# A minibinder for the helical face of a DUF721 protein

The surface this binder covers lies mostly along the N-terminal helices of a DUF721 domain-containing protein from an unclassified Parcubacteria group bacterium. It mixes hydrophobic side chains with several lysines, and a strand borders it. The binder is a helical protein of 85 residues. All structures and binding effects here are model predictions, untested in the laboratory.

Target sequence: MLISINRVLSLKIKEFKLEKAIEFKKIQKDWDAHIEKSIGDGFKNKSKPVRLKDGFLTVVCLNSVWANEFQFKQTILVDCINKKRANPLVSKIRFIS

Starting binder sequence: RSRAANRELFELLGDLFEDLAERDPSSEQRSPRRQFRRIYDAFERAASSSSSSDPATLRRITRALDRFLYRFFGRDYPRFRRLLA

Folding the sequences together gives this model.
């Protein structure tokens, strides 16, 4: 009987309750793509997600000027991250420097 | 496709293992991405035989994966969950 390793991994992810941690790593991996797609190339490489807890995504920005600029884009970014998800993963983003 | 999805999951898990190991200097899991890759590759090699099945070998490799995950997450999982937050 052939068993895909990813079926075994999926069961273990549920057993150890790693779903949110895996989703956070995916947000980190996709972050600058979300930026480029939703708010433009000029915002790339100016910020990095560092924590996701209870729907609150914390994002460290290059400096306070960039944190203020990102704050005006919060709603667009939240919608982009949650796009095509049955349940919202992120409810609010906190931009800090 | 399933191969692309499998590769993404492998990479995300590898990133997670490395991040957790960096946050916990008492971790005995040296090079967890490398160990995970070796188990993953062994499973893929054993499963790639299209005309034959070696269920004993696949079961053995699956048990090795389970032991790796349990050693890394099982006993210390509450501590690692705090690091994930």

Each candidate is built on the baseline, the best design up to that point, and compared with it. Residues belong to the binder unless marked as the target's.

## 1. A5→E/A47→N/Y70→R

The modelled interface improves with A5→E/A47→N/Y70→R, and all three enter the baseline. The contacts do not explain why. E5 and N47 make no steady contact, while position 70, in helix 5, gives up packing on target F16 and puts a positive charge near target K12. Elsewhere, R1 gains a hydrogen bond to target S10, and L13 leaves target L9.

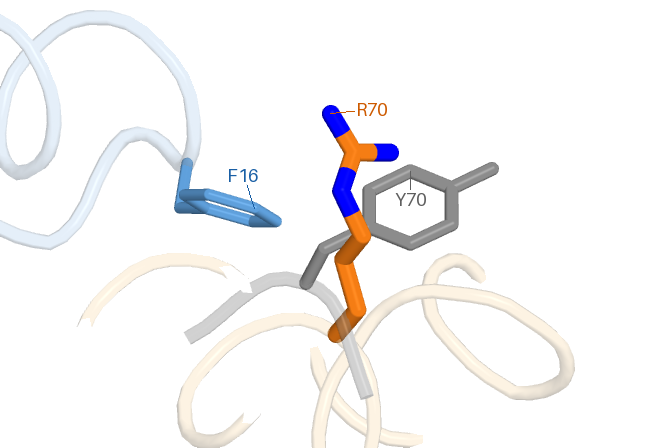
Y70→R beside target F16, with the old side chain gray, the new one orange and the target blue. These views use one predicted model apiece and draw its polar contacts as dashes; some don't hold up in repeat predictions, and the text doesn't count them.

## 2. D19→E/F43→I/L65→E

D19→E/F43→I/L65→E ranks worse and is dropped. E19 keeps the salt bridge to target K25, and I43 still reaches target I5. Position 65 in helix 5, however, trades leucine packing on target L9 for a glutamate against target I5. The pose shifts, and D66 loses its salt bridge to target K12. Placing charge on a hydrophobic patch is a plausible cause.

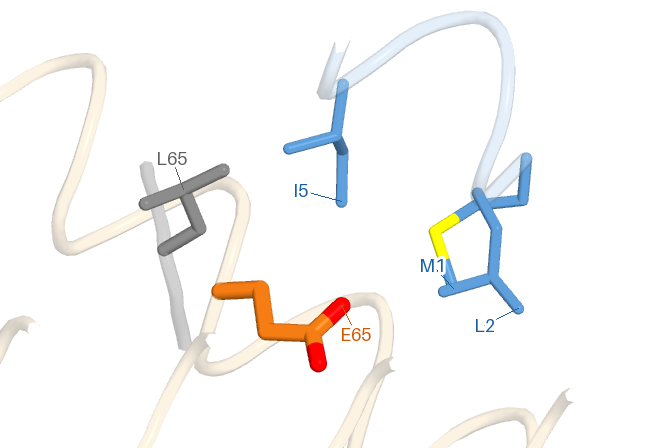
L65→E near target M1, L2 and I5, with the old binder laid onto the new pose.

## 3. L12→V/R81→D/A85→L

Computed binding is essentially unchanged by L12→V/R81→D/A85→L, so the baseline stays. In helix 1, the smaller V12 still packs on target I22, K25 and K26. D81 loses the arginine's hydrogen bond to the backbone of target K17, while the backbone of L85 bonds to target R51. E8 also loses its salt bridge to target K26. These changes may be minor, or may offset one another.

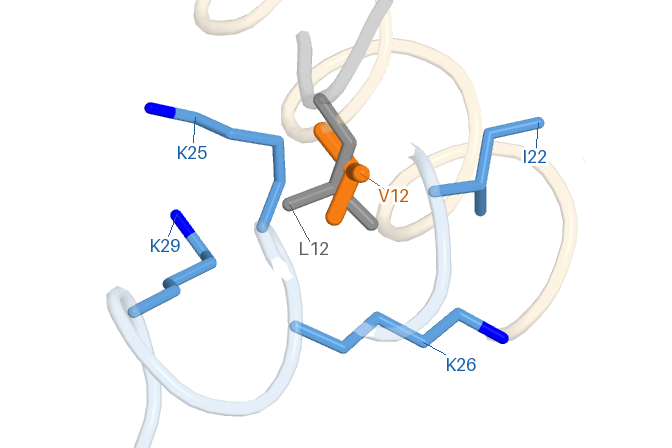
L12→V among target I22, K25, K26 and K29.

## 4. N6→H/L16→E

Predicted affinity is far lower for N6→H/L16→E, which is discarded. The model cannot place this binder reliably. In the baseline, N6 hydrogen-bonds to target N6, and L16 rests on target A21 and K25. A lysine might seem to invite glutamate, but its long hydrocarbon stem is also a packing surface, which leucine probably suits better.

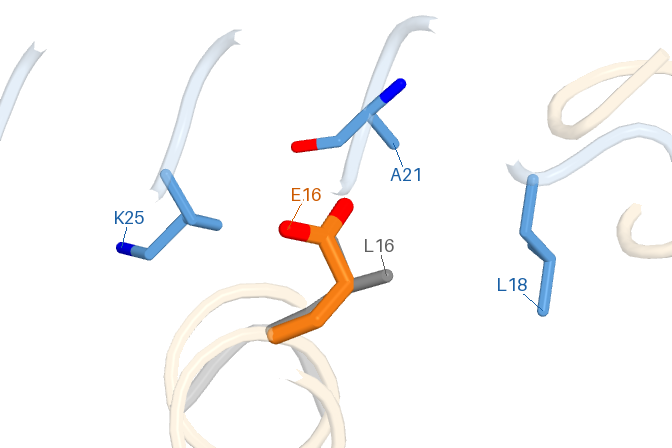
L16→E near target L18, A21 and K25, with the candidate laid onto the baseline pose.

## 5. I61→Y/A85→D

With I61→Y/A85→D the modelled interaction gets stronger, and both substitutions are carried forward. I61 in helix 5 has no steady contact, whereas the longer tyrosine reaches target I5 and V8, extending the hydrophobic interface. The terminal D85 bonds through its backbone to target R51. In addition, R70 settles on target F16 and R81 bonds to that residue's backbone. The ring is an appealing explanation, though its effect is not isolated.

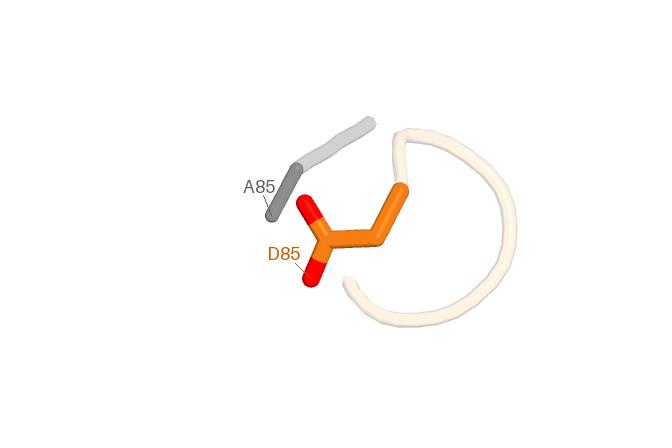
A85→D, with the old binder laid onto the new pose and no target residue close enough to draw.

## 6. E8→Q/L13→P/L69→F

The modelled interface deteriorates with E8→Q/L13→P/L69→F, leaving the baseline in place. Neutral Q8 loses the salt bridge to target K26. Where L13 packs on target L9, I13 and I22, proline reaches only the last, and it may also distort helix 1. F69 adds target L9 and L18 to its contacts, but the broader packing does not rescue the combination.

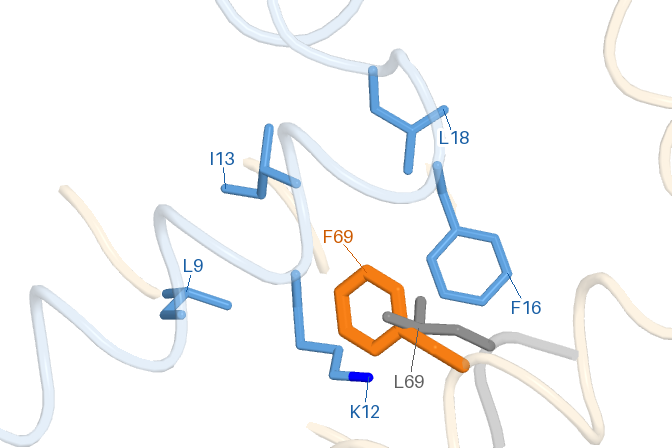
L69→F among target L9, K12, I13, F16 and L18.

## 7. R1→Q/F43→I

Computed binding goes down with R1→Q/F43→I, and neither is kept. R1 only grazes the target, and Q1 has no steady contact. I43 in helix 3 still packs on target I5, but Y61 loses target I5 and V8, and L65 loses target L9. The phenylalanine may help support this neighboring packing.

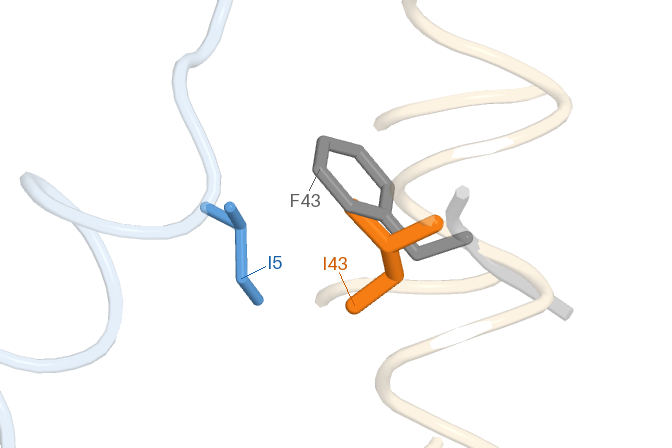
F43→I beside target I5.

## 8. E8→T/F43→Y/D85→S

E8→T/F43→Y/D85→S ranks far worse and is set aside. Y43 keeps target I5 and adds a hydrogen bond to the backbone of target I3, yet Y61 again loses its packing. T8 cannot form the salt bridge to target K26, and the bonds from positions 81 and 85 disappear. One new hydrogen bond seems poor compensation for such scattered losses.

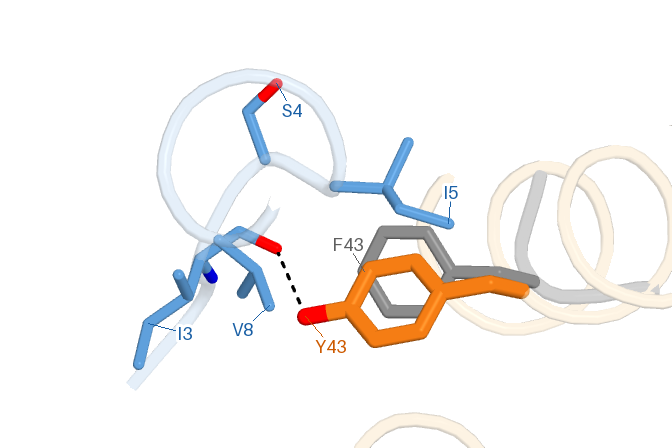
F43→Y near target I3, S4, I5 and V8.

## 9. L12→I/L16→W/D19→E

The modelled interaction gets much weaker with L12→I/L16→W/D19→E, so the baseline holds. I12 loses target I22, while W16 adds target L18 and E19 retains the salt bridge to target K25. The bulky indole may disturb the fit of helix 1, consistent with E8 losing target K26. Branching alone is a doubtful culprit, since valine at 12 appears tolerated in candidate 3.

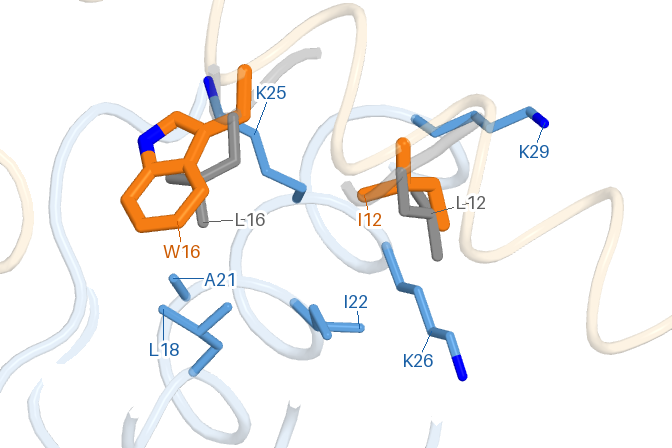
L12→I/L16→W facing target L18, A21, I22, K25, K26 and K29.

## 10. L16→F/L65→F/L84→H

Predicted affinity is much lower with L16→F/L65→F/L84→H, and the candidate is dropped. F16 keeps the leucine's partners. F65 adds target V8 just as Y61 loses both target I5 and V8, suggesting that the rings compete for space. In helix 6, the more polar H84 gives up packing on target A21.

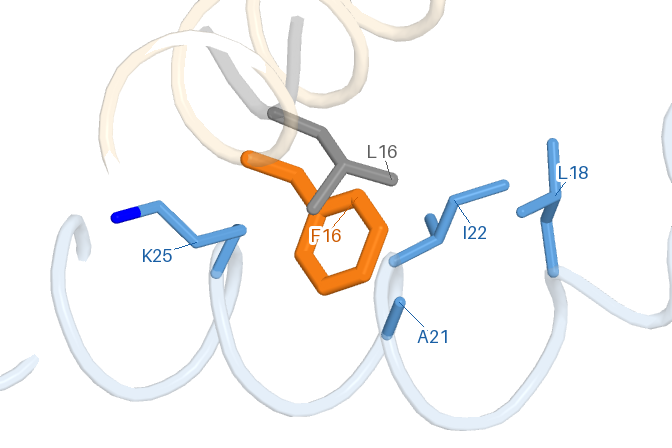
L16→F beside target L18, A21, I22 and K25.

## 11. N6→Y/L12→W/L13→F

N6→Y/L12→W/L13→F makes the modelled interface deteriorate sharply and is not kept. No dependable binding arrangement emerges. All three helix 1 positions already touch the target, with the two leucines meeting at target I22, so there may be too little room for three aromatic side chains.

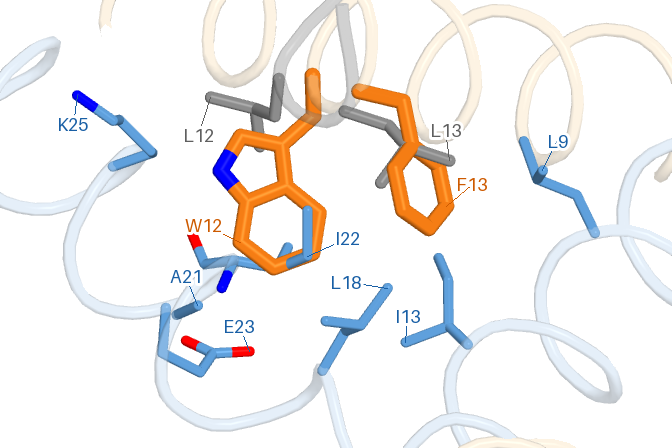
L12→W/L13→F near target L9, I13, I22 and K25, with the candidate laid onto the baseline pose.

## 12. L13→R/S52→E/L69→M

Computed binding goes down steeply for L13→R/S52→E/L69→M, which is discarded. Its placement is too uncertain to read contacts from. In the baseline, S52 is peripheral and L69 packs on target K12 and F16. The likeliest problem is R13, which would bury a charge among target L9, I13 and I22.

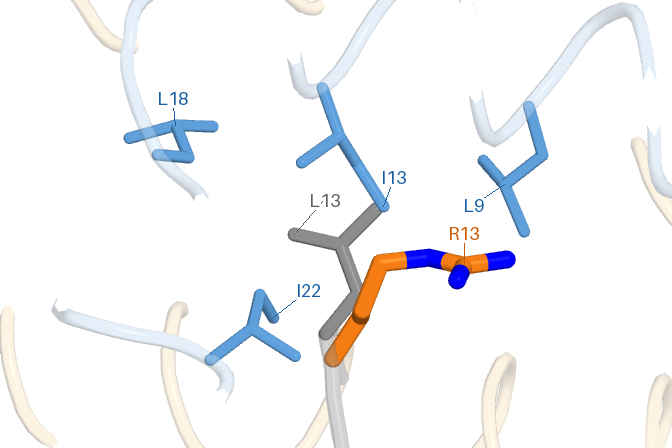
L13→R against target L9, I13, L18 and I22, with the candidate laid onto the baseline pose.

## 13. L58→N/Y61→T

L58→N/Y61→T ranks worse, and the baseline stands. In helix 5, N58 picks up target L2, but the short T61 no longer reaches target I5 or V8. Neither isoleucine nor threonine makes steady contact from position 61, which supports the inference that tyrosine's reach matters.

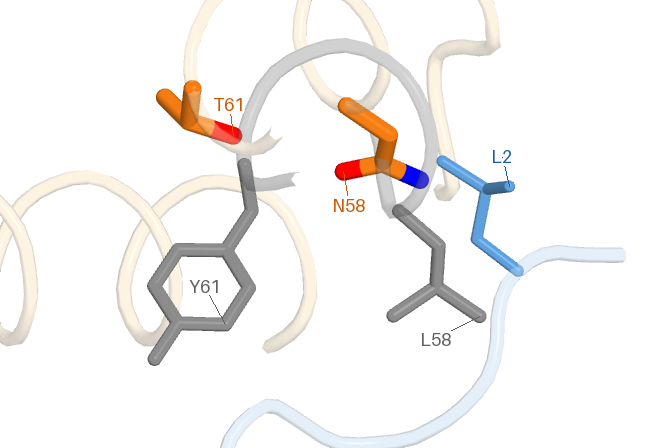
L58→N/Y61→T near target L2, with the old binder laid onto the new pose.

## 14. E8→A/L16→E

For E8→A/L16→E, predicted affinity is far lower, and both are dropped. The model finds no convincing complex. Alanine cannot pair with target K26, and glutamate again replaces the leucine on target A21 and K25. The resemblance to candidate 4 points toward L16→E, although it is never tried alone.

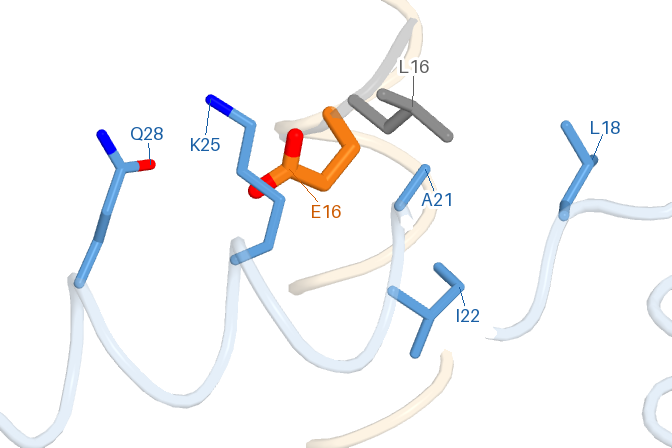
L16→E near target L18, A21, I22 and K25, with the candidate laid onto the baseline pose.

## 15. N6→K/L9→F/E44→D

The modelled interaction gets far weaker with N6→K/L9→F/E44→D, leaving the baseline unchanged. The binder has no reliable docked position. E44 has no steady contact to lose, so suspicion falls on helix 1. Lysine may disrupt the backbone hydrogen bond to target N6, and phenylalanine may crowd target L9 and I13.

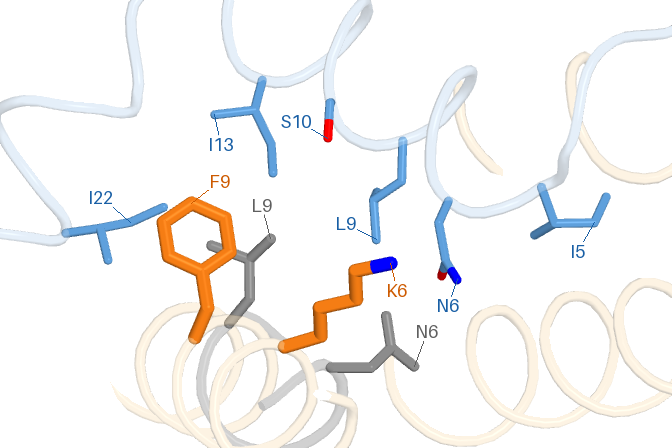
N6→K/L9→F near target I5, N6, L9 and I13.

## 16. D15→S/F72→W

D15→S/F72→W ranks far better and becomes the baseline. Direct contacts offer little explanation: position 15 in helix 1 only brushes target K25 before and after, and neither ring at 72 in helix 5 steadily touches the target. E8 gains a salt bridge to target K29, N6 packs on target I5, and D19 loses its salt bridge to target K25. The substitutions may act indirectly, by changing how the binder's helices sit.

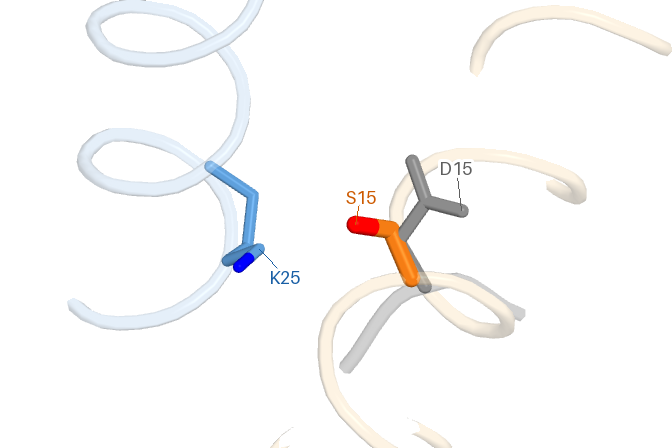
D15→S beside target K25.

## The resulting design

Candidate 16 is the best overall, ranking far better than the start with a confidently predicted interface. It carries A5→E/D15→S/A47→N/I61→Y/Y70→R/F72→W/A85→D.

Final binder sequence: RSRAENRELFELLGSLFEDLAERDPSSEQRSPRRQFRRIYDAFERANSSSSSSDPATLRRYTRALDRFLRRWFGRDYPRFRRLLD

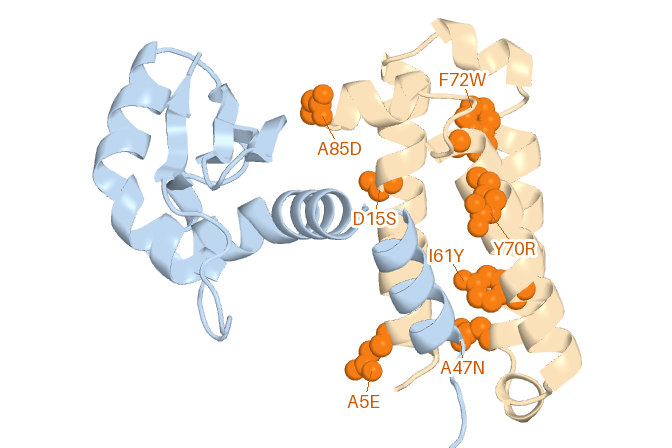
The final complex, with the target pale blue, the binder pale orange and the substituted side chains as orange spheres.

## What this target wants

The predictions favor moderately sized aliphatic side chains along helix 1. Leucines 9, 12, 13 and 16 together cover target L9, I13, A21, I22 and the stems of nearby lysines. Around target I5 and V8, they favor F43 and a long aromatic at 61, alongside L58. L65, L69 and F73 continue the hydrophobic surface across target L9, F16 and L18.

Charge appears best placed at the rim, where E8 pairs with target K26 and K29, D66 with target K12, and R70 with target E15. R81 bonds to the backbone of target F16, and the backbone of residue 85 to target R51. The S15 and W72 pair is worth retaining despite its lack of steady contact.

The predictions disfavor charge at 13, 16 or 65, proline at 13, aromatics in place of the helix 1 leucines, larger side chains at 6, and changes that pull Y61 off the target. Because every candidate combines substitutions, these preferences remain inferences.